# Tuning a minibinder against a Leptolinea DUF3052 protein

The starting design was a 65-residue minibinder with three helices, docked against a DUF3052 domain-containing protein from Leptolinea. Every structure and binding outcome here was computed rather than measured.

Target: MGTPLSKKLQIKAGVTLHVVNVPHNLKEILIKDLEPTPVDFSGLEKPEAILIFVQNRQQVEEKIKQIMSVLKSVSLIWLAYPKGTSGVETDINRDILWKMMASYGYKPARMIAINEIWSGMRFSKI

Starting binder: QSESEKILERIEKSYDKRMAEADPNDPKAFEKKIRKWLKKLYKKYPDEVKEFLKENGDYGGDDDD

Structure prediction before any mutation:
């Protein structure tokens, strides 16, 4: 339904999407939705594209701190966060995530709907 | 391809440009500008704006989350 997810995420042919902190129930769905794009849930070895799931401020801080050295060398960075309409308990939204990432030196470049629960925001270095 | 697809691509590029030009510290100002722009665009291209909103995520209305 609609544009394929790999196109929405701007992933070039042959590039592996590395996914961090994925909700357990989304793994198989993402693999299917992203075919034929390879998806890696277990490592960050020389990534070209990263998608990071964050449910709240604590996860943003923890995950960005954990992988900052890798992020500095990656041009395709997406954060997935719960939509305001999702019903997921969260203390982040688009505007809060936008401002948190600005404090790390990143600015938003694009937004997409990943699914009914999750929005994705692409960030680039300021 | 179709005229609708061309219009949708132009909407997407315009949105991306507006986001790239936005003050990184003031997402509310971006939200206000985007809402006004899309409301005007909806009068001319309602189907394309609907499709763009579906693909772009959950924006709308004046209300906070």
């Amino acid at each position: 339904m609609g544009t394929p997810l790999s196109k929405k995420l701007q992933i070039k042919a042959g590039v592996t999407l590395h996914v961090v902190n994925v909700p357990h129930n989304l793994k198989e769905i993402l693999i299917k939705d992203l075919e034929p794009t390879p998806v890696d849930f277990s490592g960050l070895e020389k990534p070209e594209a990263i998608l990071i799931f964050v449910q709240n401020r604590q996860q943003v801080e923890e995950k960005i701190k954990q992988i900052m050295s890798v992020l500095k060398s990656v041009s395709l960075i997406w954060l997935a966060y719960p939509k305001g309409t999702s019903g997921v308990e969260t203390d982040i939204n688009r505007d809060i995530l936008w401002k948190m990432m600005a404090s790390y030196g990143y600015k938003p470049a694009r937004m997409i709907a990943i699914n009914e629960i999750w929005s994705g925001m692409r960030f680039s270095k300021i | 391809q179709s005229e609708s697809e061309k219009i949708l691509e132009r909407i997407e590029k315009s949105y991306d440009k507006r986001m790239a030009e936005a003050d990184p510290n003031d997402p509310k100002a971006f939200e206000k500008k985007i809402r006004k722009w899309l409301k005007k665009l909806y009068k001319k291209y309602p189907d394309e704006v609907k499709e763009f909103l579906k693909e772009n995520g959950d924006y709308g209305g004046d209300d906070d989350d």

The binder's Met19, Ala22, Pro24, Pro27 and Phe30 gathered around Trp98 on a target helix. Binder Asp16, Glu31 and Glu55 formed salt bridges with target Arg110, Arg94 and Lys8, respectively, and helix 3 hydrogen-bonded to the backbone of a target strand.

Each design was made from the parent sequence, meaning the best one so far, and its substitutions were dropped unless they improved on it. Residues belong to the binder unless marked as the target's.

## 1. F30Q and E55H

Phe30 in helix 2 rested against target Trp98, while Glu55 in helix 3 paired with target Lys8 and made a backbone hydrogen bond to target Ala113. The variant was predicted to bind far less tightly than the parent sequence. It had no reliable docked position, and losing either the aromatic ring or the charge could have been responsible.

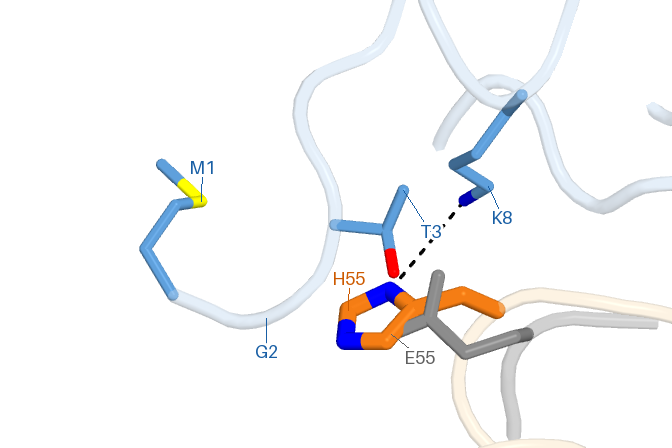
E55H near target Met1, Gly2, Thr3 and Lys8, with the old side chain gray, the new one orange and target residues blue. Each close-up shows one of several predicted models, with close polar atoms joined by dashes; the discussion ignores those that don't recur across predictions.

## 2. P24M and N56Q

The loop backbone at Pro24 hydrogen-bonded to target Trp98, and Asn56 in helix 3 bonded to the backbone of target Met111. With both substitutions in place, the modelled binder held on more loosely. Both bonds survived, and Met24 added packing against target Ala102 and Ile126, so the contacts did not explain the decline.

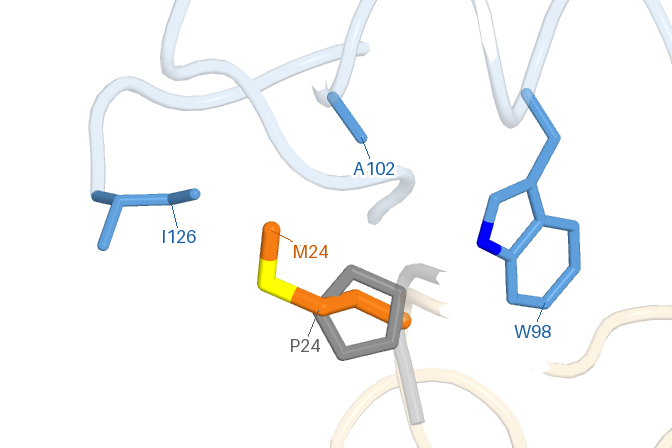
P24M with target Trp98, Ala102 and Ile126.

## 3. P27E and F30D

In helix 2, Pro27 lay against target Asp95, Trp98 and Lys99, and Phe30 shared that tryptophan. Basically, the pair pushed predicted binding sharply downward. No dependable complex emerged, plausibly because two carboxylates made poor neighbours for an indole ring and an aspartate.

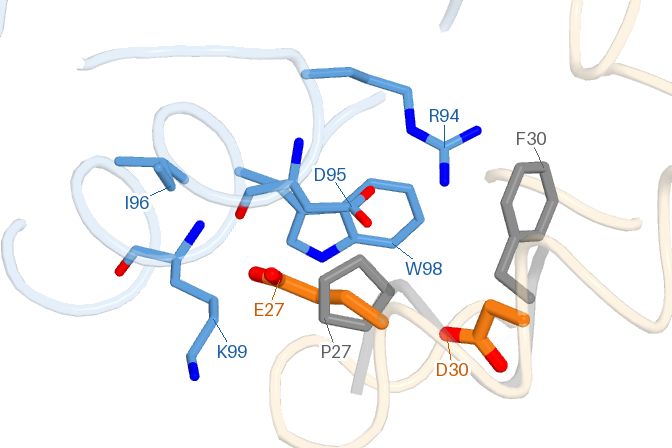
P27E and F30D laid onto the earlier pose, with target Arg94, Asp95, Trp98 and Lys99.

## 4. M19L and E51K

Met19 in helix 1 nestled among target Trp98, Pro108, Ala109 and Arg110, while Glu51 in helix 3 only grazed target Gly2. This variant was predicted to bind more tightly and became the parent sequence.

Leu19 kept those partners and added target Met111, whereas Lys51 made no lasting contact. Glu55 traded its salt bridge for hydrogen bonds to target Thr3. Branched leucine may have filled the site better, though neither substitution was tested alone.

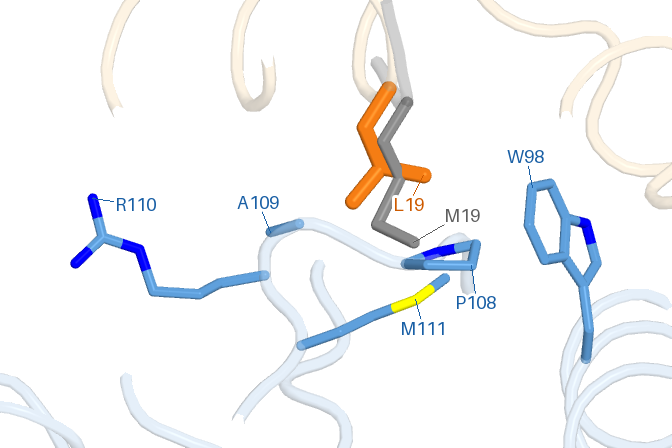
M19L among target Trp98 and Pro108 through Met111.

## 5. A20E

Ala20 in helix 1 hydrogen-bonded through its backbone to target Lys107. With glutamate there, the binder was expected to bind about as before. The bond persisted and no salt bridge appeared, suggesting that the new charge had little to contribute.

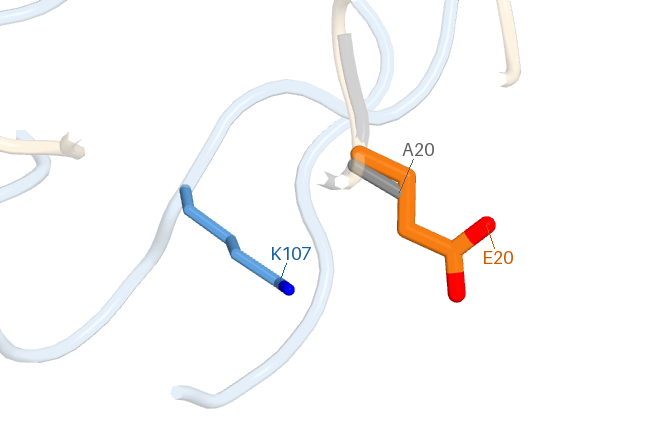
A20E beside target Lys107.

## 6. A20R and E55Y

Ala20 had its backbone bond to target Lys107, and Glu55 hydrogen-bonded to target Thr3 and Ala113. Together, the substitutions moved predicted binding downward. Arg20 retained its bond, but Tyr55 merely leaned on target Gly2. The lost hydrogen bonds were a likely cause, although placing arginine near a lysine could also have hurt.

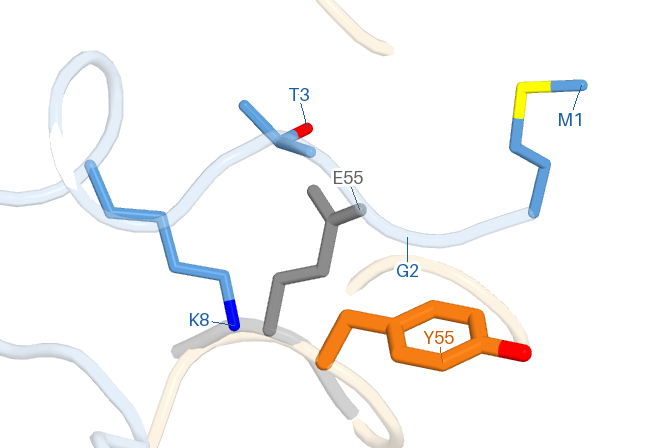
E55Y with target Met1, Gly2, Thr3 and Lys8.

## 7. Y15F and L19F

In helix 1, Tyr15 brushed target Met111, and Leu19 sat between target Trp98 and strand residues Pro108 through Met111. The variant was predicted to bind much less tightly than the parent sequence.

Phe15 had no stable contact, while Phe19 kept leucine's partners and also reached target Met121. The ring may have been too bulky despite that extra contact, or the tyrosine hydroxyl may have mattered.

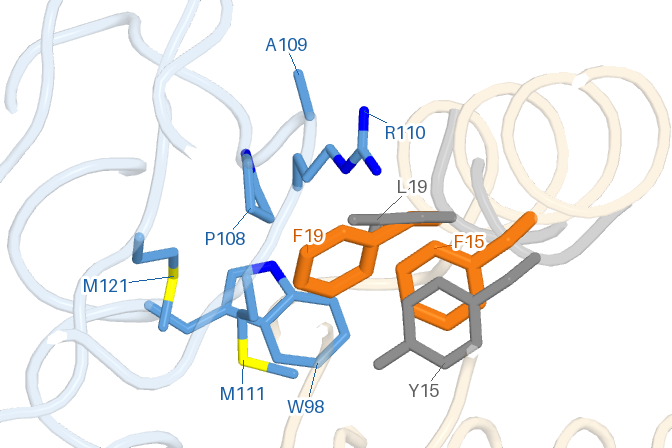
L19F and Y15F with target Trp98, Pro108 through Met111, and Met121.

## 8. P27E

Pro27, which touched target Asp95, Trp98 and Lys99, was replaced on its own. Once glutamate was in, the modelled binder bound far more loosely. It found no convincing placement, so this substitution could disrupt the interface without F30D. Proline probably supplied both compact packing and a rigid backbone early in helix 2.

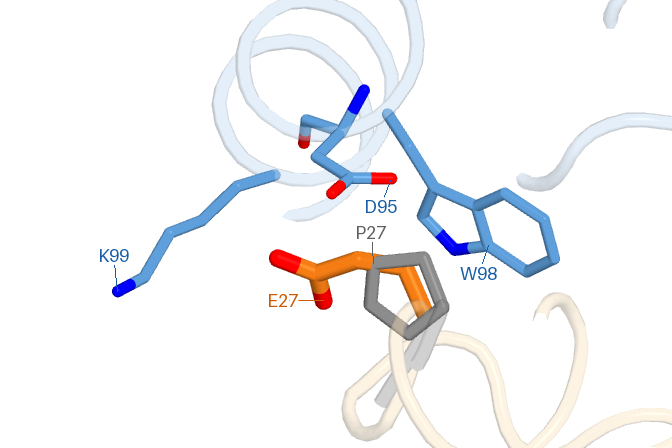
P27E with target Asp95, Trp98 and Lys99.

## 9. N56Y

Asn56 touched target Met111 and hydrogen-bonded to the backbones of that residue and target Ile112. Tyrosine pushed predicted binding upward, and N56Y was carried forward.

Tyr56 kept the backbone bond to target Ile112 and packed against target Lys8 and Ile112. Elsewhere, Glu9 gained a salt bridge to target Lys7, Tyr15 settled onto target Met111, and Glu55 onto target Gly2. The ring likely covered nonpolar surface on the isoleucine and the lysine's stalk better than an amide could.

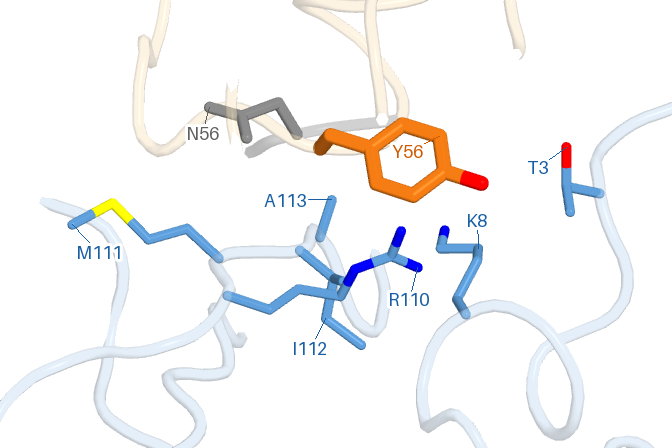
N56Y with target Thr3, Lys8 and Arg110 through Ala113.

## 10. A22E

Ala22, in the loop after helix 1, was tucked against target Trp98. Taken alone, A22E was predicted to bind less tightly than the parent sequence. Glu22 made no persistent contact, and Tyr15 lost its packing on target Met111. A methyl group apparently suited this spot better than a long, charged side chain.

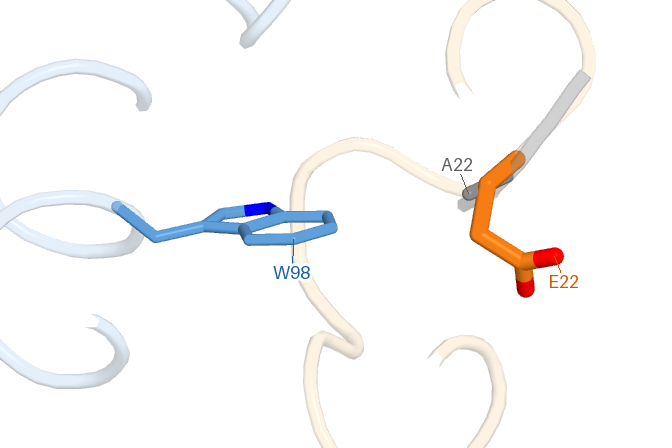
A22E beside target Trp98.

## 11. E31Y and E55Q

Glu31 in helix 2 formed a salt bridge with target Arg94, while Glu55 engaged target Gly2, Thr3, Lys8 and Ala113. With both acids replaced, the binder's computed grip loosened.

Tyr31 packed against target Arg94, Trp98 and Met111, and Gln55 kept most of glutamate's contacts. However, the salt bridge went, as did backbone bonds from position 55 to target Lys8 and from Tyr56 to target Ile112. These losses may have outweighed the added packing.

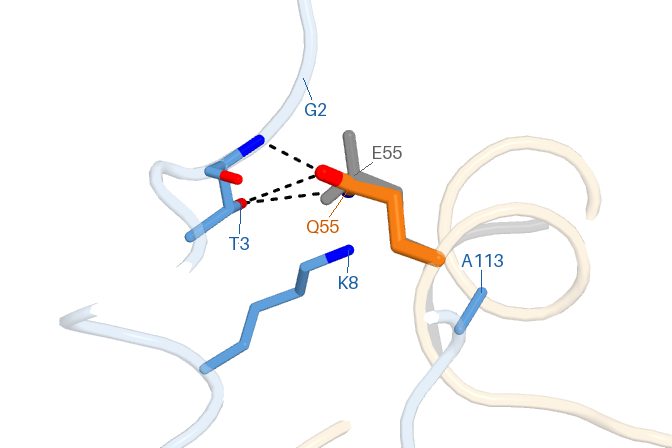
E55Q with target Gly2, Thr3, Lys8 and Ala113.

## 12. D23L and E55Y

Loop residue Asp23 skimmed target Trp98, while Glu55 held target Gly2 and Thr3 alongside its backbone bonds. The pair drove predicted binding steeply downward.

Leu23 remained peripheral. Tyr55 kept only the backbone bonds to target Lys8 and Ala113. Tyr56 gained a hydrogen bond to target Thr3 but stopped packing on target Ile112, and Glu9 lost its salt bridge. As in design 6, tyrosine seemed a poor fit at 55, though it was never isolated.

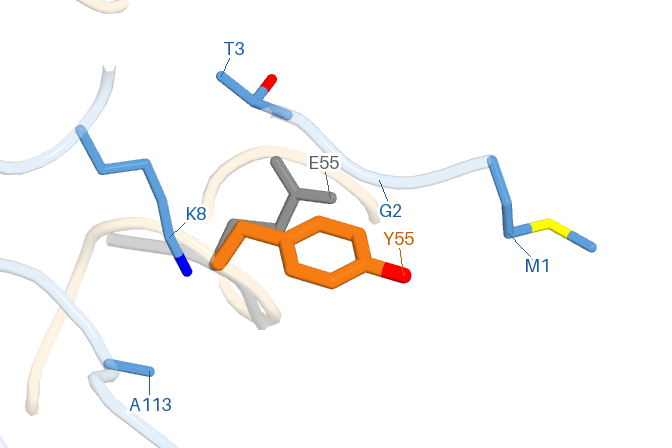
E55Y with target Met1, Gly2, Thr3, Lys8 and Ala113.

## 13. E12L and L19N

Glu12 in helix 1 scarcely reached target Arg110, while Leu19 bridged target Trp98 and the neighbouring strand. The variant was expected to bind far less tightly than the parent sequence.

Leu12 stayed marginal. Asn19 hydrogen-bonded to the backbone of target Pro108 and Ala109 but packed only on the latter, and Glu31 ended up near the like charge of target Asp95. The new polar bonds probably could not repay the lost hydrophobic packing.

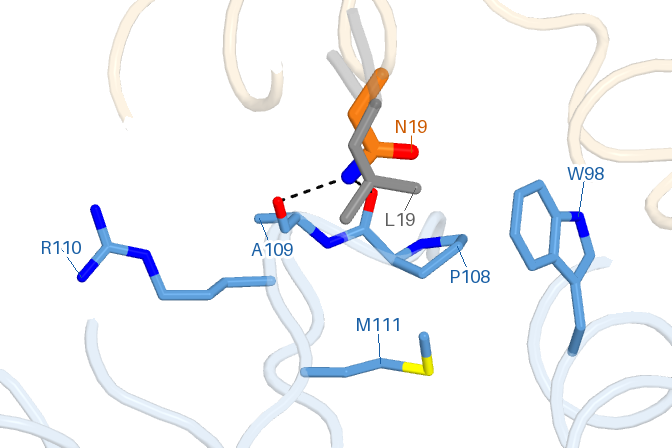
L19N among target Trp98 and Pro108 through Met111.

## 14. N25R and F30L

Loop residue Asn25 lightly touched target Ala102, and Phe30 lay on target Trp98. With these substitutions made, the modelled binder held much more loosely.

Arg25 only grazed target Trp98 and Lys99, Leu30 still met the tryptophan, and Glu31 again approached target Asp95. Leucine may have been an inadequate stand-in for an aromatic ring, although arginine near the target's lysine could have shared the blame.

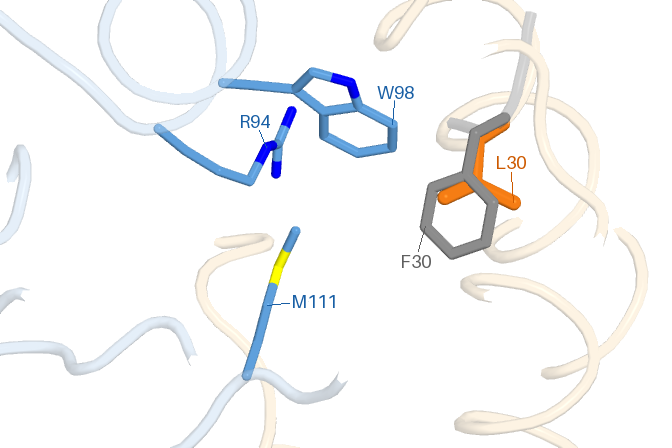
F30L with target Arg94, Trp98 and Met111.

## 15. L19D and F30H

Leu19 and Phe30 both pressed against target Trp98, with Leu19 also covering the target strand. Basically, this pair sent predicted binding a long way down. No trustworthy docking remained. Burying aspartate is costly and histidine is more polar than phenylalanine, so the hydrophobic cluster plausibly came apart.

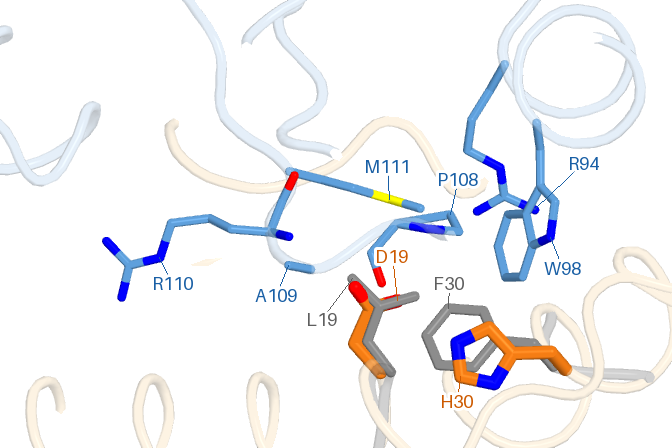
L19D and F30H laid onto the earlier pose, with target Arg94, Trp98 and Pro108 through Met111.

## 16. P27E and D58E

Pro27 sat on target Asp95, Trp98 and Lys99. Asp58, in the loop after helix 3, hydrogen-bonded to target Tyr81 and packed against it and target Arg94. The variant was predicted to bind far less tightly than the parent sequence.

Glu27 formed a salt bridge with target Lys99 but lay close to target Asp95, while Glu58 bonded to target Tyr81 and Ser119. Given design 8, P27E was the likelier cause, perhaps through charge repulsion and lost rigidity.

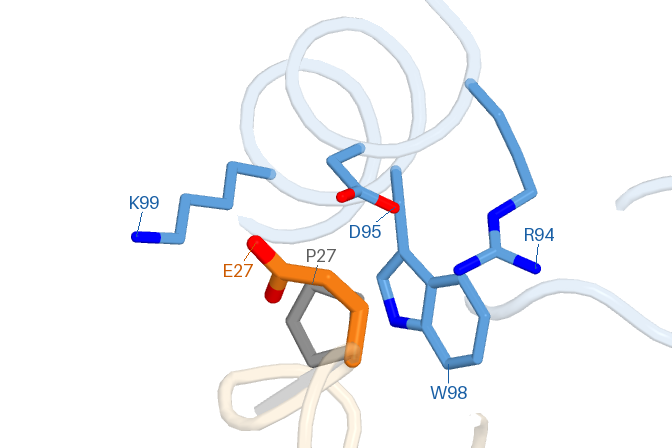
P27E with target Arg94, Asp95, Trp98 and Lys99.

## 17. E12A and D58S

Glu12 made only glancing contact with target Arg110, and Asp58 engaged target Tyr81 and Arg94. With both substituted, the binder was predicted to bind more tightly, and this became the parent sequence.

Ala12 remained at the fringe, while Ser58 packed against target Arg94 and Met111. Glu9 added packing on target Lys7, though Tyr56 lost its backbone bond to target Ile112. Smaller, neutral side chains may have let the binder settle better, but their separate contributions were unresolved.

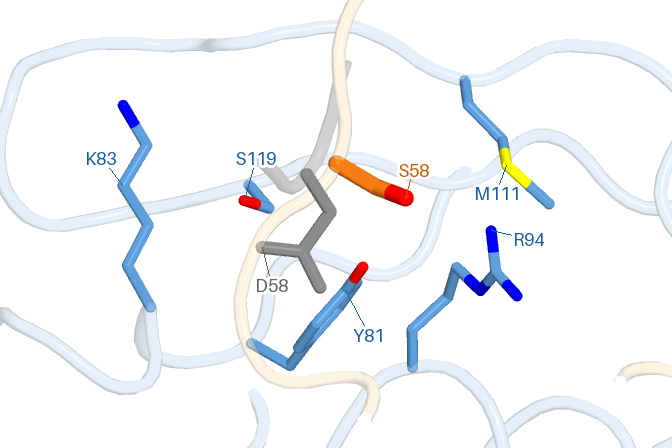
D58S with target Tyr81, Lys83, Arg94, Met111 and Ser119.

## 18. D23N and P24V

Asp23 brushed target Trp98, while Pro24 bonded to it through the backbone and touched target Ile126. The pair left predicted binding essentially where it was.

Val24 kept the backbone bond and packed against target Lys107 instead. Lys28 gained a salt bridge to target Asp95 as Ala20 lost its bond to target Lys107, so gains and losses may have cancelled.

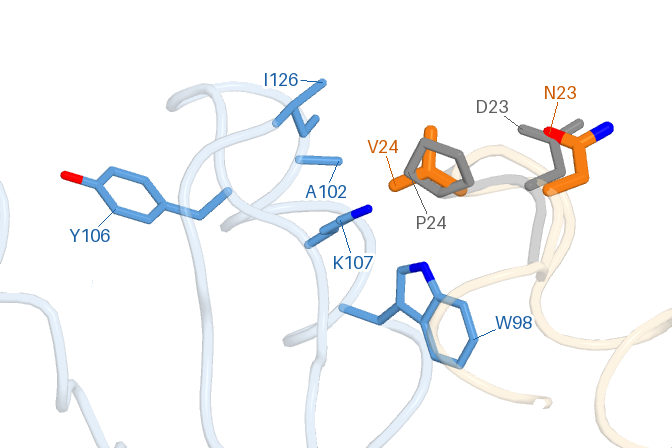
P24V and D23N with target Trp98, Ala102, Tyr106, Lys107 and Ile126.

## 19. L8F and E55M

Leu8 in helix 1 just reached target Thr3, to which Glu55 was hydrogen-bonded. The variant was predicted to bind less tightly than the parent sequence.

Phe8 remained marginal. Met55 preserved the packing and its own backbone bonds but lost the hydrogen bonds to target Thr3, and Glu9, Tyr15 and Asp16 each lost some packing. Methionine probably mimicked glutamate's shape without replacing its polar tip, though L8F may also have contributed.

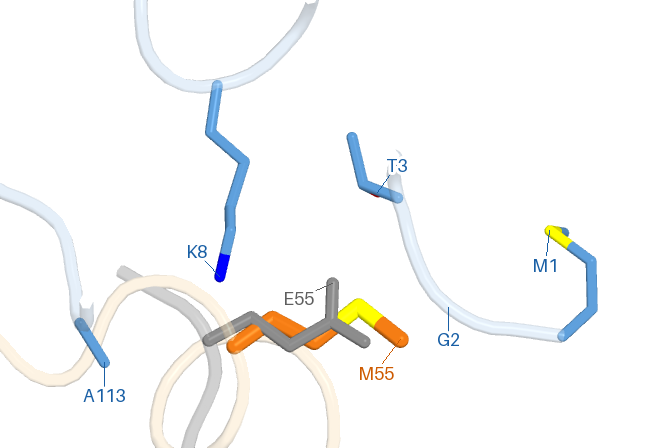
E55M with target Met1, Gly2, Thr3, Lys8 and Ala113.

## The final design and what the target wants

The best sequence was design 17, which carried E12A, M19L, E51K, N56Y and D58S and was predicted to bind far better than the start.

Final binder: QSESEKILERIAKSYDKRLAEADPNDPKAFEKKIRKWLKKLYKKYPDEVKKFLKEYGSYGGDDDD

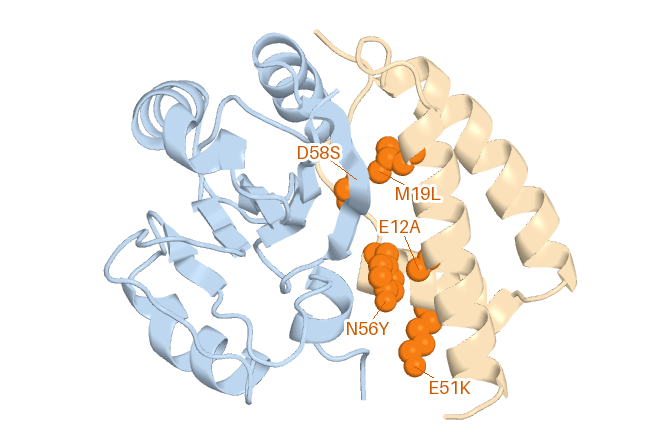
The final complex, with the target pale blue, the binder pale orange and side chains that differ from the start as orange spheres.

The predictions favored a nonpolar collar around target Trp98: leucine at 19, a small alanine at 22, proline at 27 and phenylalanine at 30. Glutamate alone was harmful at 22 and much more so at 27. Designs with polar or aromatic residues at 19, or any replacement tried at 30, fared far worse, although each carried a second substitution. Positions 20 and 24, which bonded through their backbones, tolerated some change.

On helix 3, the predictions favored tyrosine at 56 against target Lys8 and Ile112, and glutamate at 55 hydrogen-bonding to target Thr3. Every design replacing that glutamate fell behind, again always in pairs. Glu9, Asp16 and Glu31 supplied salt bridges to target Lys7, Arg110 and Arg94, while small neutral residues were jointly preferred at 12 and 58. The main things to avoid were acids in the collar and trading away these close fits for bulkier side chains that merely touched more of the target.